# Side-chain choices in a minibinder for a DUF2470 domain-containing protein

The target was a DUF2470 domain-containing protein: MSAPDAPAAFMAADPSAAERIRSVLARAQSLSLTMDGHRHDLVGGHTIDDRGRLTLHPPAGSPPVTQAASAPGGAVAAALLEFTDIAATSVRDRVRARVTLSGRLTRTHDSGLRLDTERATLETAAGTVTVGRDELVLAEADPLAVHEAAMLTHLADAHDDVVTRLTRLAEPRLLHGVVRVQPLALDRHGITLRCEYARGHRDVRILFPAPVREPGQAGEQIRHLLAAARACPHHRRVPPARLTGRQ

The starting binder had 70 residues: MSELAKRFLKRVGIDPSKFTDDELAEIEYMLENVKTRDDKRQLLFIIGIALKNSKFFVITQEQIEEFKRE

This is the structural model for those sequences.
């Protein structure tokens, strides 16, 4: 192997499609289930285990339960689940991604519906990526995923001074014409800020010096970023594309 | 305050006392501005966050549309 494999730190800063899908599933608070041409919207309707197996817990007597009970042969039904990844803060254009899972539902002992996922699709502004069952099983959600909404809301409501100070780490040209900056996303590798202009927005991702392994470590990493913003404001300036324009 | 949000939550079987004043205000704003499926999904996300998986609900498009006609 003559070209270096990207070190784990470089590759880990850009999560795989499978990890992003698992993170969307972990963050989601609602989903849309399509089964036999009928669509149902569920709030608080799913859990995910360590292997990424998704179980739905619709209320007793609800249409998904009644529809699943009528399936011949003991509950295997083709299903499509749609998850929409919503930013917890009131940013402009709040939908960050869409995940679609396809597979078969089976009734569980406790009246749940387990999905045997065959394919998953992640849709973002950058495009659409499809992953299979094995990739999803091997992936893990970001360790901050289930806590992200609370952390982002706390930053937006109680610490807009922190958000403002973190913008010092962004390329100064991104701040020209900015009318508002809000935290958009948070994962083990960093924080993403949405810079909103009179029209449109651009996102800036600021990496932590070290990845967070547990939610309690996020505050310390943010404090490290604030120290960096204070110490070396001019280091944040990225030269124009001349370094990359040799392509 | 946020009386529209409280009435909607009661209508769909959700106890409004589980929500803070700020959460109720956000739900009210979203209800007033729901037009698309993505708007509905944003509303359901905010409701779900406040409930923290304490109870599972089915909220239909028909329920939202009937409420908005009031």
């Amino acid at each position: 192997m003559s070209a270096p494999d990207a070190p784990a730190a470089f590759m880990a800063a850009d999560p795989s499609a499978a990890e992003r899908i698992r993170s969307v599933l972990a963050r989601a608070q609602s989903l849309s289930l399509t089964m036999d041409g009928h669509r149902h919207d569920l709030v608080g309707g799913h859990t995910i285990d360590d292997r990424g197996r998704l179980t739905l817990h619709p209320p007793a007597g609800s249409p998904p339960v009644t529809q699943a009970a009528s399936a011949p042969g003991g509950a295997v039904a083709a299903a499509l689940l749609e998850f929409t990844d919503i930013a917890a803060t009131s940013v402009r254009d709040r939908v960050r991604a869409r995940v679609t899972l396809s597979g078969r539902l089976t009734r569980t002992h406790d009246s749940g519906l387990r999905l045997d996922t065959e394919r998953a699709t992640l849709e973002t502004a950058a495009g659409t990526v499809t992953v299979g069952r094995d990739e999803l099983v091997l992936a893990e959600a970001d360790p901050l995923a289930v806590h992200e909404a609370a952390m982002l809301t706390h930053l937006a409501d109680a610490h807009d001074d922190v958000v403002t100070r973190l913008t010092r780490l962004a390329e100064p040209r991104l701040l020209h014409g900015v009318v508002r900056v809000q935290p958009l996303a948070l994962d083990r590798h960093g924080i993403t800020l949405r810079c909103e202009y009179a029209r449109g927005h651009r996102d800036v991702r600021i990496l932590f010096p070290a990845p967070v392994r547990e939610p309690g470590q996020a505050g310390e990493q943010i404090r490290h970023l604030l120290a960096a913003a204070r110490a070396c404001p001019h280091h944040r300036r990225v030269p124009p594309a001349r370094l990359t324009g040799r392509q | 305050m946020s009386e529209l949000a409280k009435r909607f939550l009661k209508r769909v079987g959700i106890d409004p006392s589980k929500f803070t004043d700020d959460e109720l205000a956000e739900i009210e704003y979203m209800l007033e501005n729901v037009k698309t499926r993505d708007d509905k999904r944003q509303l359901l996300f905010i409701i779900g966050i406040a409930l923290k998986n304490s109870k599972f609900f089915v909220i239909t498009q028909e329920q939202i549309e009937e409420f908005k006609r009031e």

The site spanned several target strands and loops, including the stretch from D41 to G45, a nonpolar patch around I86, and the arginines R39, R94 and R98. The binder met it mainly through helix 3 and the loop and strand that followed. All structures and binding effects here came from computation, not measurement.

Each candidate added mutations to the reference, meaning the best design so far, and was compared with it. Residues belong to the binder unless assigned to the target.

## D38E/F57M

With D38E/F57M, the prediction was looser binding. D38 in helix 3 had touched target V95 and formed a salt bridge with target R98, while F57 in the strand had hydrogen-bonded to target V43, backbone to backbone. The candidate could not be placed reliably, so the cause remained unclear. The start stayed the reference.

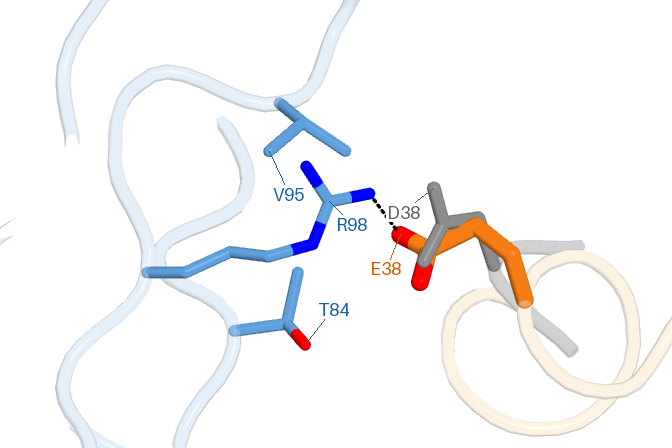
D38E near target T84, V95 and R98, with the old side chain gray, the new one orange and target residues blue. In every panel, a dashed line is a polar contact in that particular model; the description keeps to bonds found in a majority of the models.

## F45L/I46D

When the binder took on F45L/I46D, its predicted engagement was severely impaired. In helix 3, F45 had rested against target Q29, I86 and A88, and I46 had grazed target R94. Shrinking one side chain and charging its nonpolar neighbour may have disturbed packing, but no trustworthy structure emerged to confirm this. Both mutations were dropped.

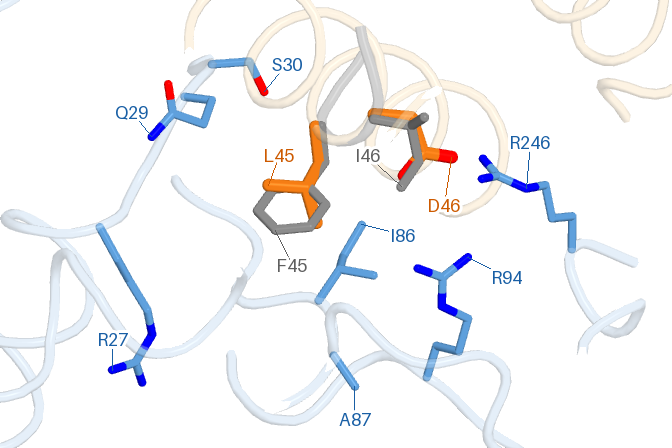
F45L/I46D with target Q29, I86 and R94.

## F57Y/Q61D

F57Y/Q61D was a large improvement for modelled binding, and the candidate became the reference. Y57 kept the backbone bond to target V43. In helix 4, where Q61 had lacked a stable partner, D61 formed a salt bridge with target R39, despite lying near the negative target D41. F56 also gained contact with target L42 and L56. The charge pair plausibly helped, although neither mutation was tested alone.

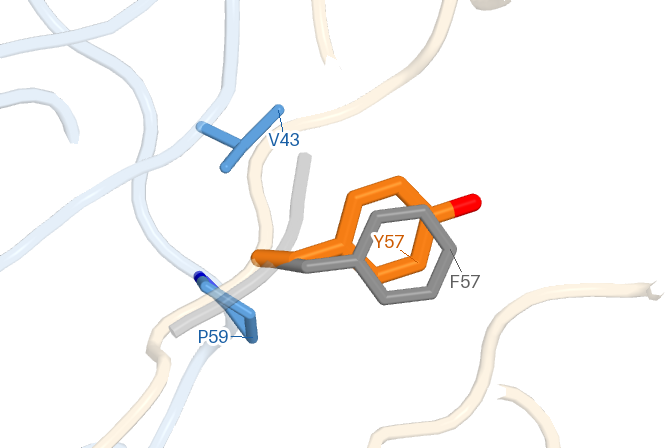
F57Y beside target V43 and P59.

## R37Q/F56Y

Introducing R37Q/F56Y loosened computed binding, so the reference stood. In helix 3, Q37 replaced an uneasy like-charge contact with target R39 by a hydrogen bond, but gave up the salt bridge to target E82. In the loop, Y56 kept most of the ring's packing and added hydrogen bonds to the backbone of target G45 and H46. These gains apparently did not cover the losses, which included R41's hydrogen bond to target T84.

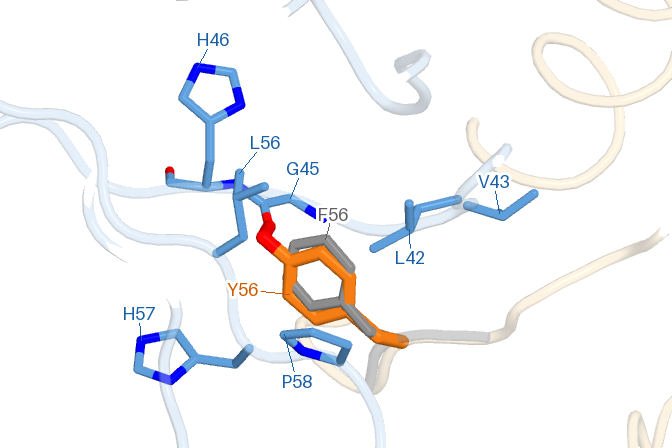
F56Y among target L42, G45, H46 and H57.

## E26R/D61K

With E26R/D61K, engagement was expected to be greatly impaired, and the pair was discarded. E26 in helix 2 had paired with target R94, and D61 with target R39. Neither replacement found a lasting contact. Both put positive charge where an acid had met an arginine, a likely reason for the decline.

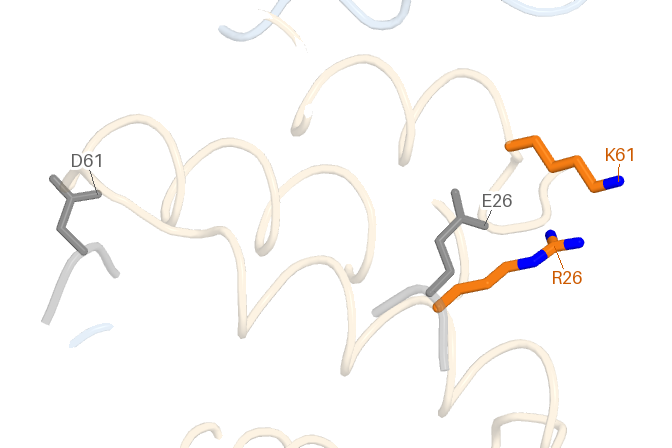
E26R/D61K, with the old binder laid onto the new pose.

## M30L/I59L

M30L/I59L was a setback for predicted binding and was not kept. Position 30, in helix 2, had no persistent target contact with either side chain. In the strand, L59 preserved the backbone bond to target D41 and added packing against target V43. The contacts did not explain the result.

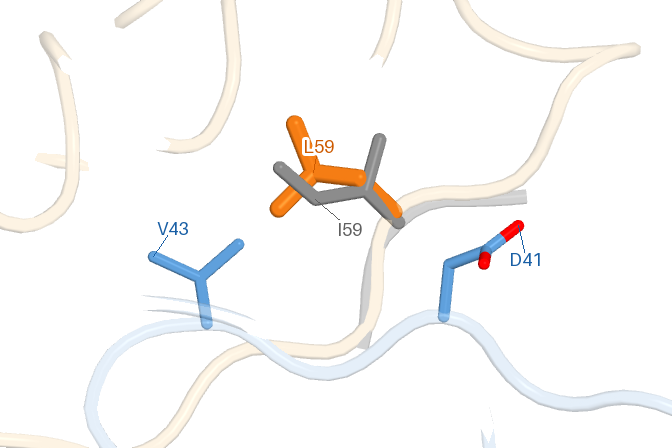
I59L next to target D41 and V43.

## V58K/D61R

V58K/D61R gave much looser modelled binding, leaving the reference in place. V58 in the strand had nestled against target L42 and P64, nonpolar partners poorly suited to lysine. K58 lost that packing, and R61 lost the salt bridge to target R39. The binder also shifted, separating E26 from target R94.

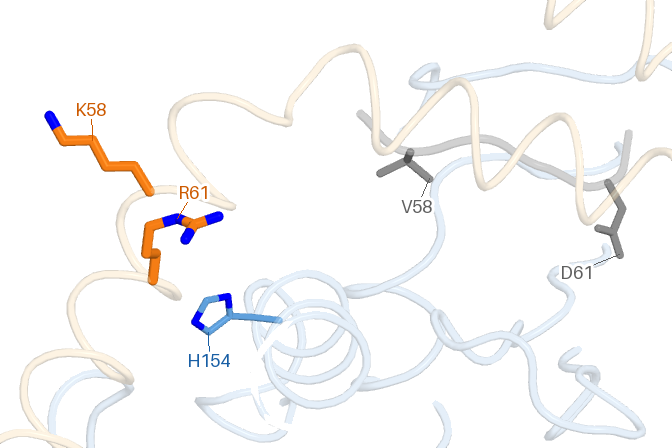
V58K/D61R and target H154, with the old binder superimposed on the new pose.

## F45E/F56T

Once the binder carried F45E/F56T, its predicted engagement was enhanced, making this the reference. F45 had lain against target I86, A87 and A88. E45 still touched target I86, but also reached target A28 and hydrogen-bonded to target Q29 and S30, suggesting that this spot rewarded a polar tip. The smaller T56 covered less surface than phenylalanine but bonded to the backbone of target G45 and H57. Either mutation could have driven the gain, which came although K40 lost its salt bridge to target D41.

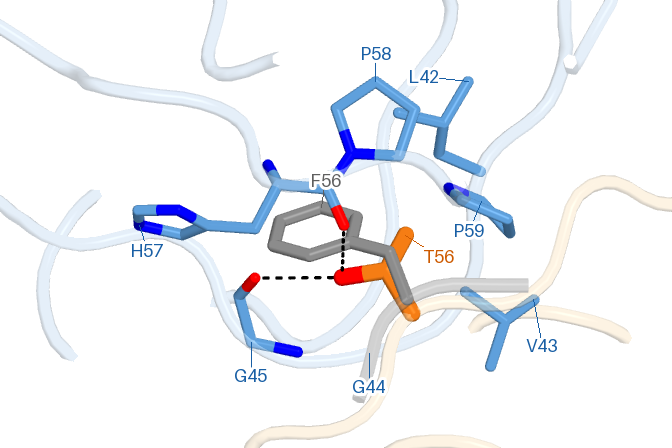
F56T among target L42, G45, H57 and P58.

## R41L/T56P

R41L/T56P was roughly neutral for computed binding and was not adopted. R41 in helix 3 had contacted target L31 and E82, whereas L41 only brushed the surface. P56 sat against target G45, P58 and P59 without threonine's hydrogen bonds. K40 regained its salt bridge to target D41, perhaps offsetting these losses.

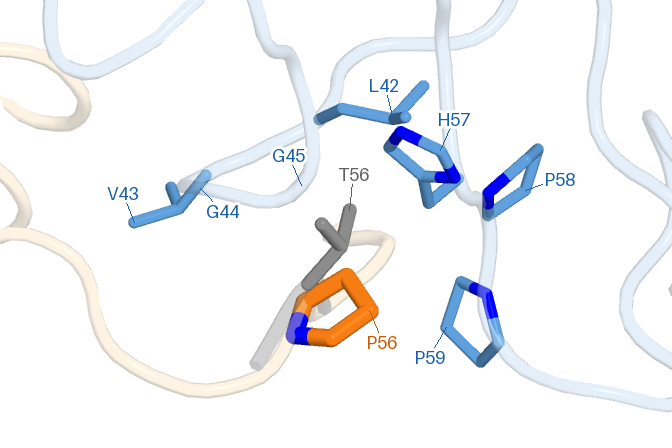
T56P near target G45, P58 and P59.

## Q42M/I59L

With Q42M/I59L, binding was predicted to loosen, and the reference held. In helix 3, Q42 had touched target V95, while M42 leaned on target I86 and R94. L59 kept isoleucine's contacts with target D41 and V43. Nothing there clearly accounted for the decline. I59L had now appeared in two poorer candidates, which cast suspicion on it without isolating it.

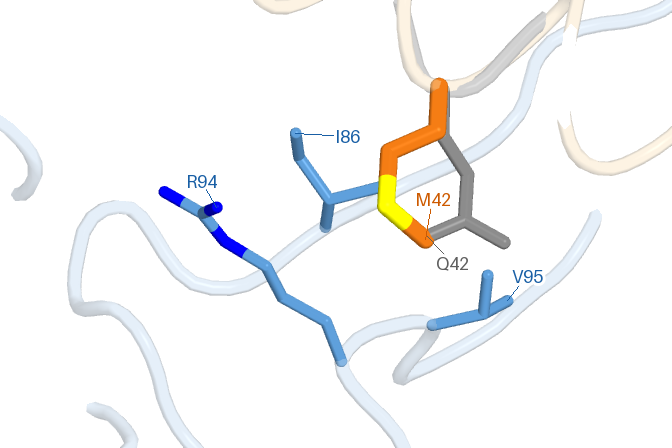
Q42M with target I86, R94 and V95.

## R37Q/T56V

When the binder took on R37Q/T56V, its modelled engagement was about preserved, and the reference was retained. Q37 again hydrogen-bonded to target R39, this time surrendering a salt bridge to target D41. V56, shaped like threonine but lacking its hydroxyl, kept the packing and lost the hydrogen bonds. A new salt bridge from R41 to target E82 may have compensated.

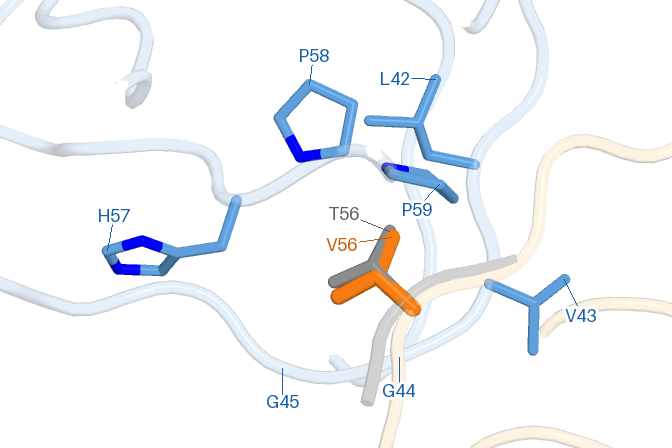
T56V beside target L42, G44, H57 and P58.

## I46V/N53S

I46V/N53S was an improvement for predicted binding and was carried forward. The shorter V46 only skimmed target I86 and R94, where isoleucine had packed. In the loop, S53 kept asparagine's backbone bond to target G45. Neither local change explained the gain, though K40 recovered its salt bridge to target D41, hinting at a subtle adjustment in fit.

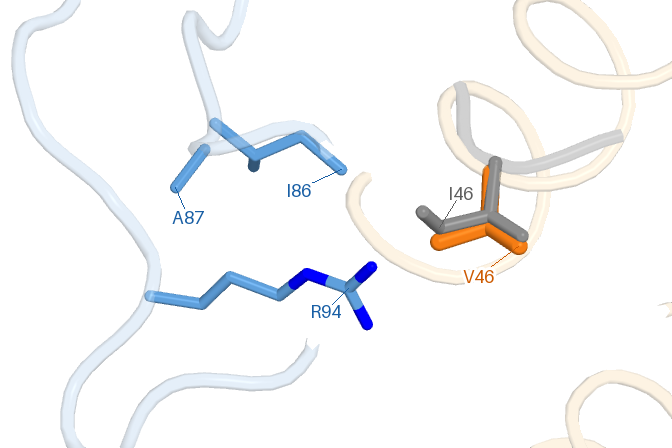
I46V near target I86, A87 and R94.

## L4R/T56F

Introducing L4R/T56F tightened computed binding and gave a new reference. Position 4, in helix 1, had no regular target partner before or after. F56 traded threonine's hydrogen bond to target H57 for broader packing that took in target G44, G45, H46 and L56, while I47 reached target V43. The ring was the visible change, but an indirect contribution from R4 could not be excluded.

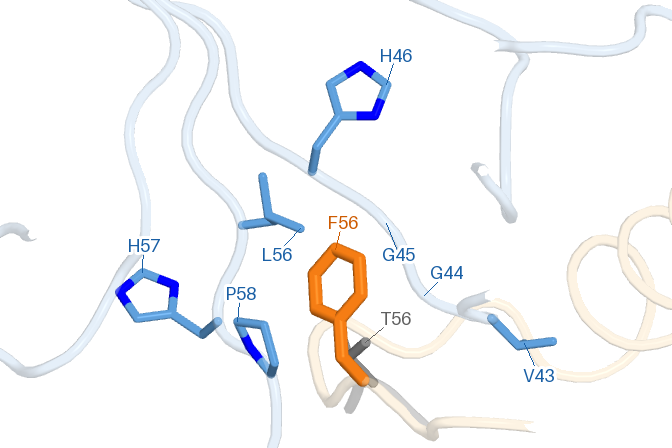
T56F among target G44, G45, H46, L56 and H57.

## E26Q/S53H

With E26Q/S53H, predicted engagement was badly impaired, and neither mutation was kept. Neutral Q26 could not maintain the salt bridge to target R94, and the bulkier H53 lost the backbone bond to target G45. The binder moved, and R41 lost its bonds to target E82 and T84. Either mutation might have dislodged it.

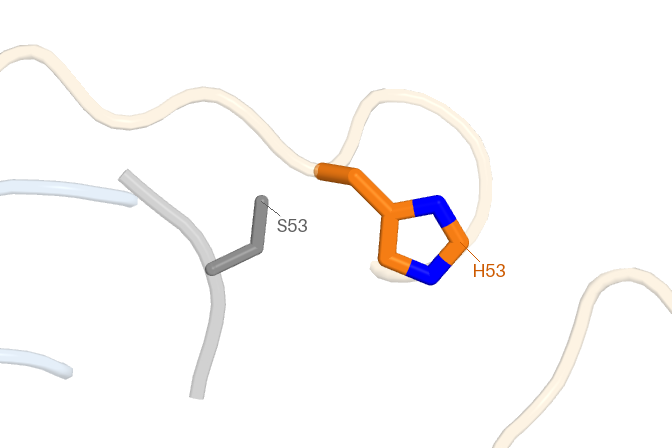
S53H, with the old binder overlaid on the new pose.

## E26D/F56T

E26D/F56T was about neutral for modelled binding, so the reference remained. D26 still paired with target R94, suggesting that charge mattered more than length. T56 again exchanged some packing for a hydrogen bond to the backbone of target H57. The even result cautioned against crediting either earlier gain to position 56 alone.

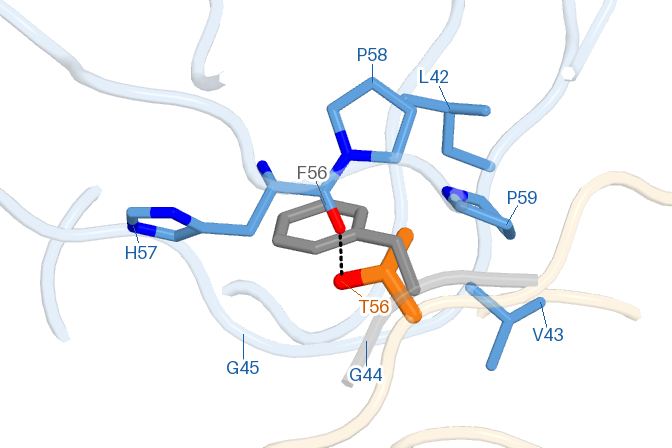
F56T with target L42, H57 and P58.

## The resulting design and the target's preferences

The best design carried L4R/F45E/I46V/N53S/F57Y/Q61D and was predicted to bind far better than the start: MSERAKRFLKRVGIDPSKFTDDELAEIEYMLENVKTRDDKRQLLEVIGIALKSSKFYVITDEQIEEFKRE

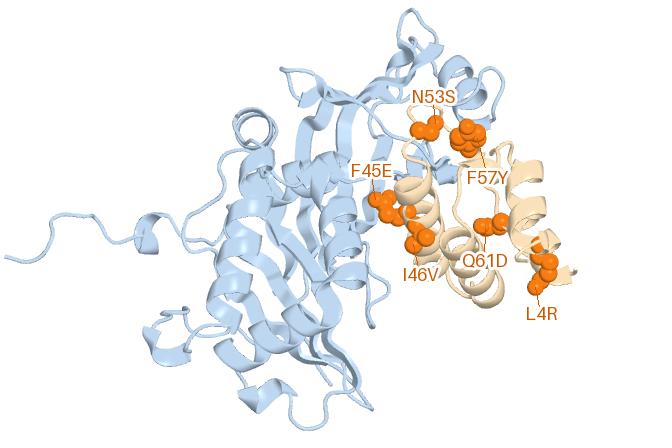
The final complex, with the target pale blue, the binder pale orange and side chains that differ from the start as orange spheres.

The predictions favored a binder whose backbone at positions 53, 57 and 59 paired with target G45, V43 and D41, respectively. Serine, tyrosine and isoleucine filled those places in the best design, with a nonpolar valine at 58 against target L42 and P64. Position 56 accommodated either a broad phenylalanine ring or a hydrogen-bonding threonine.

Around this pairing, the predictions favored complementary polar groups: acids at 26 and 38 for target R94 and R98, K40 for target D41, and E45 for target Q29 and S30. R37 and R41 paired with target E82, though each was replaced in a neutral candidate. Aspartate was the preferred residue among those tried at 61, even though its salt bridge was absent from the final model.

The changes to avoid, by prediction, were positive charge at 26, 58 or 61, and the pairs F45L/I46D and E26Q/S53H, with milder warnings against D38E/F57M, R37Q/F56Y and I59L. Because mutations always came in pairs, each single-position preference remained an inference.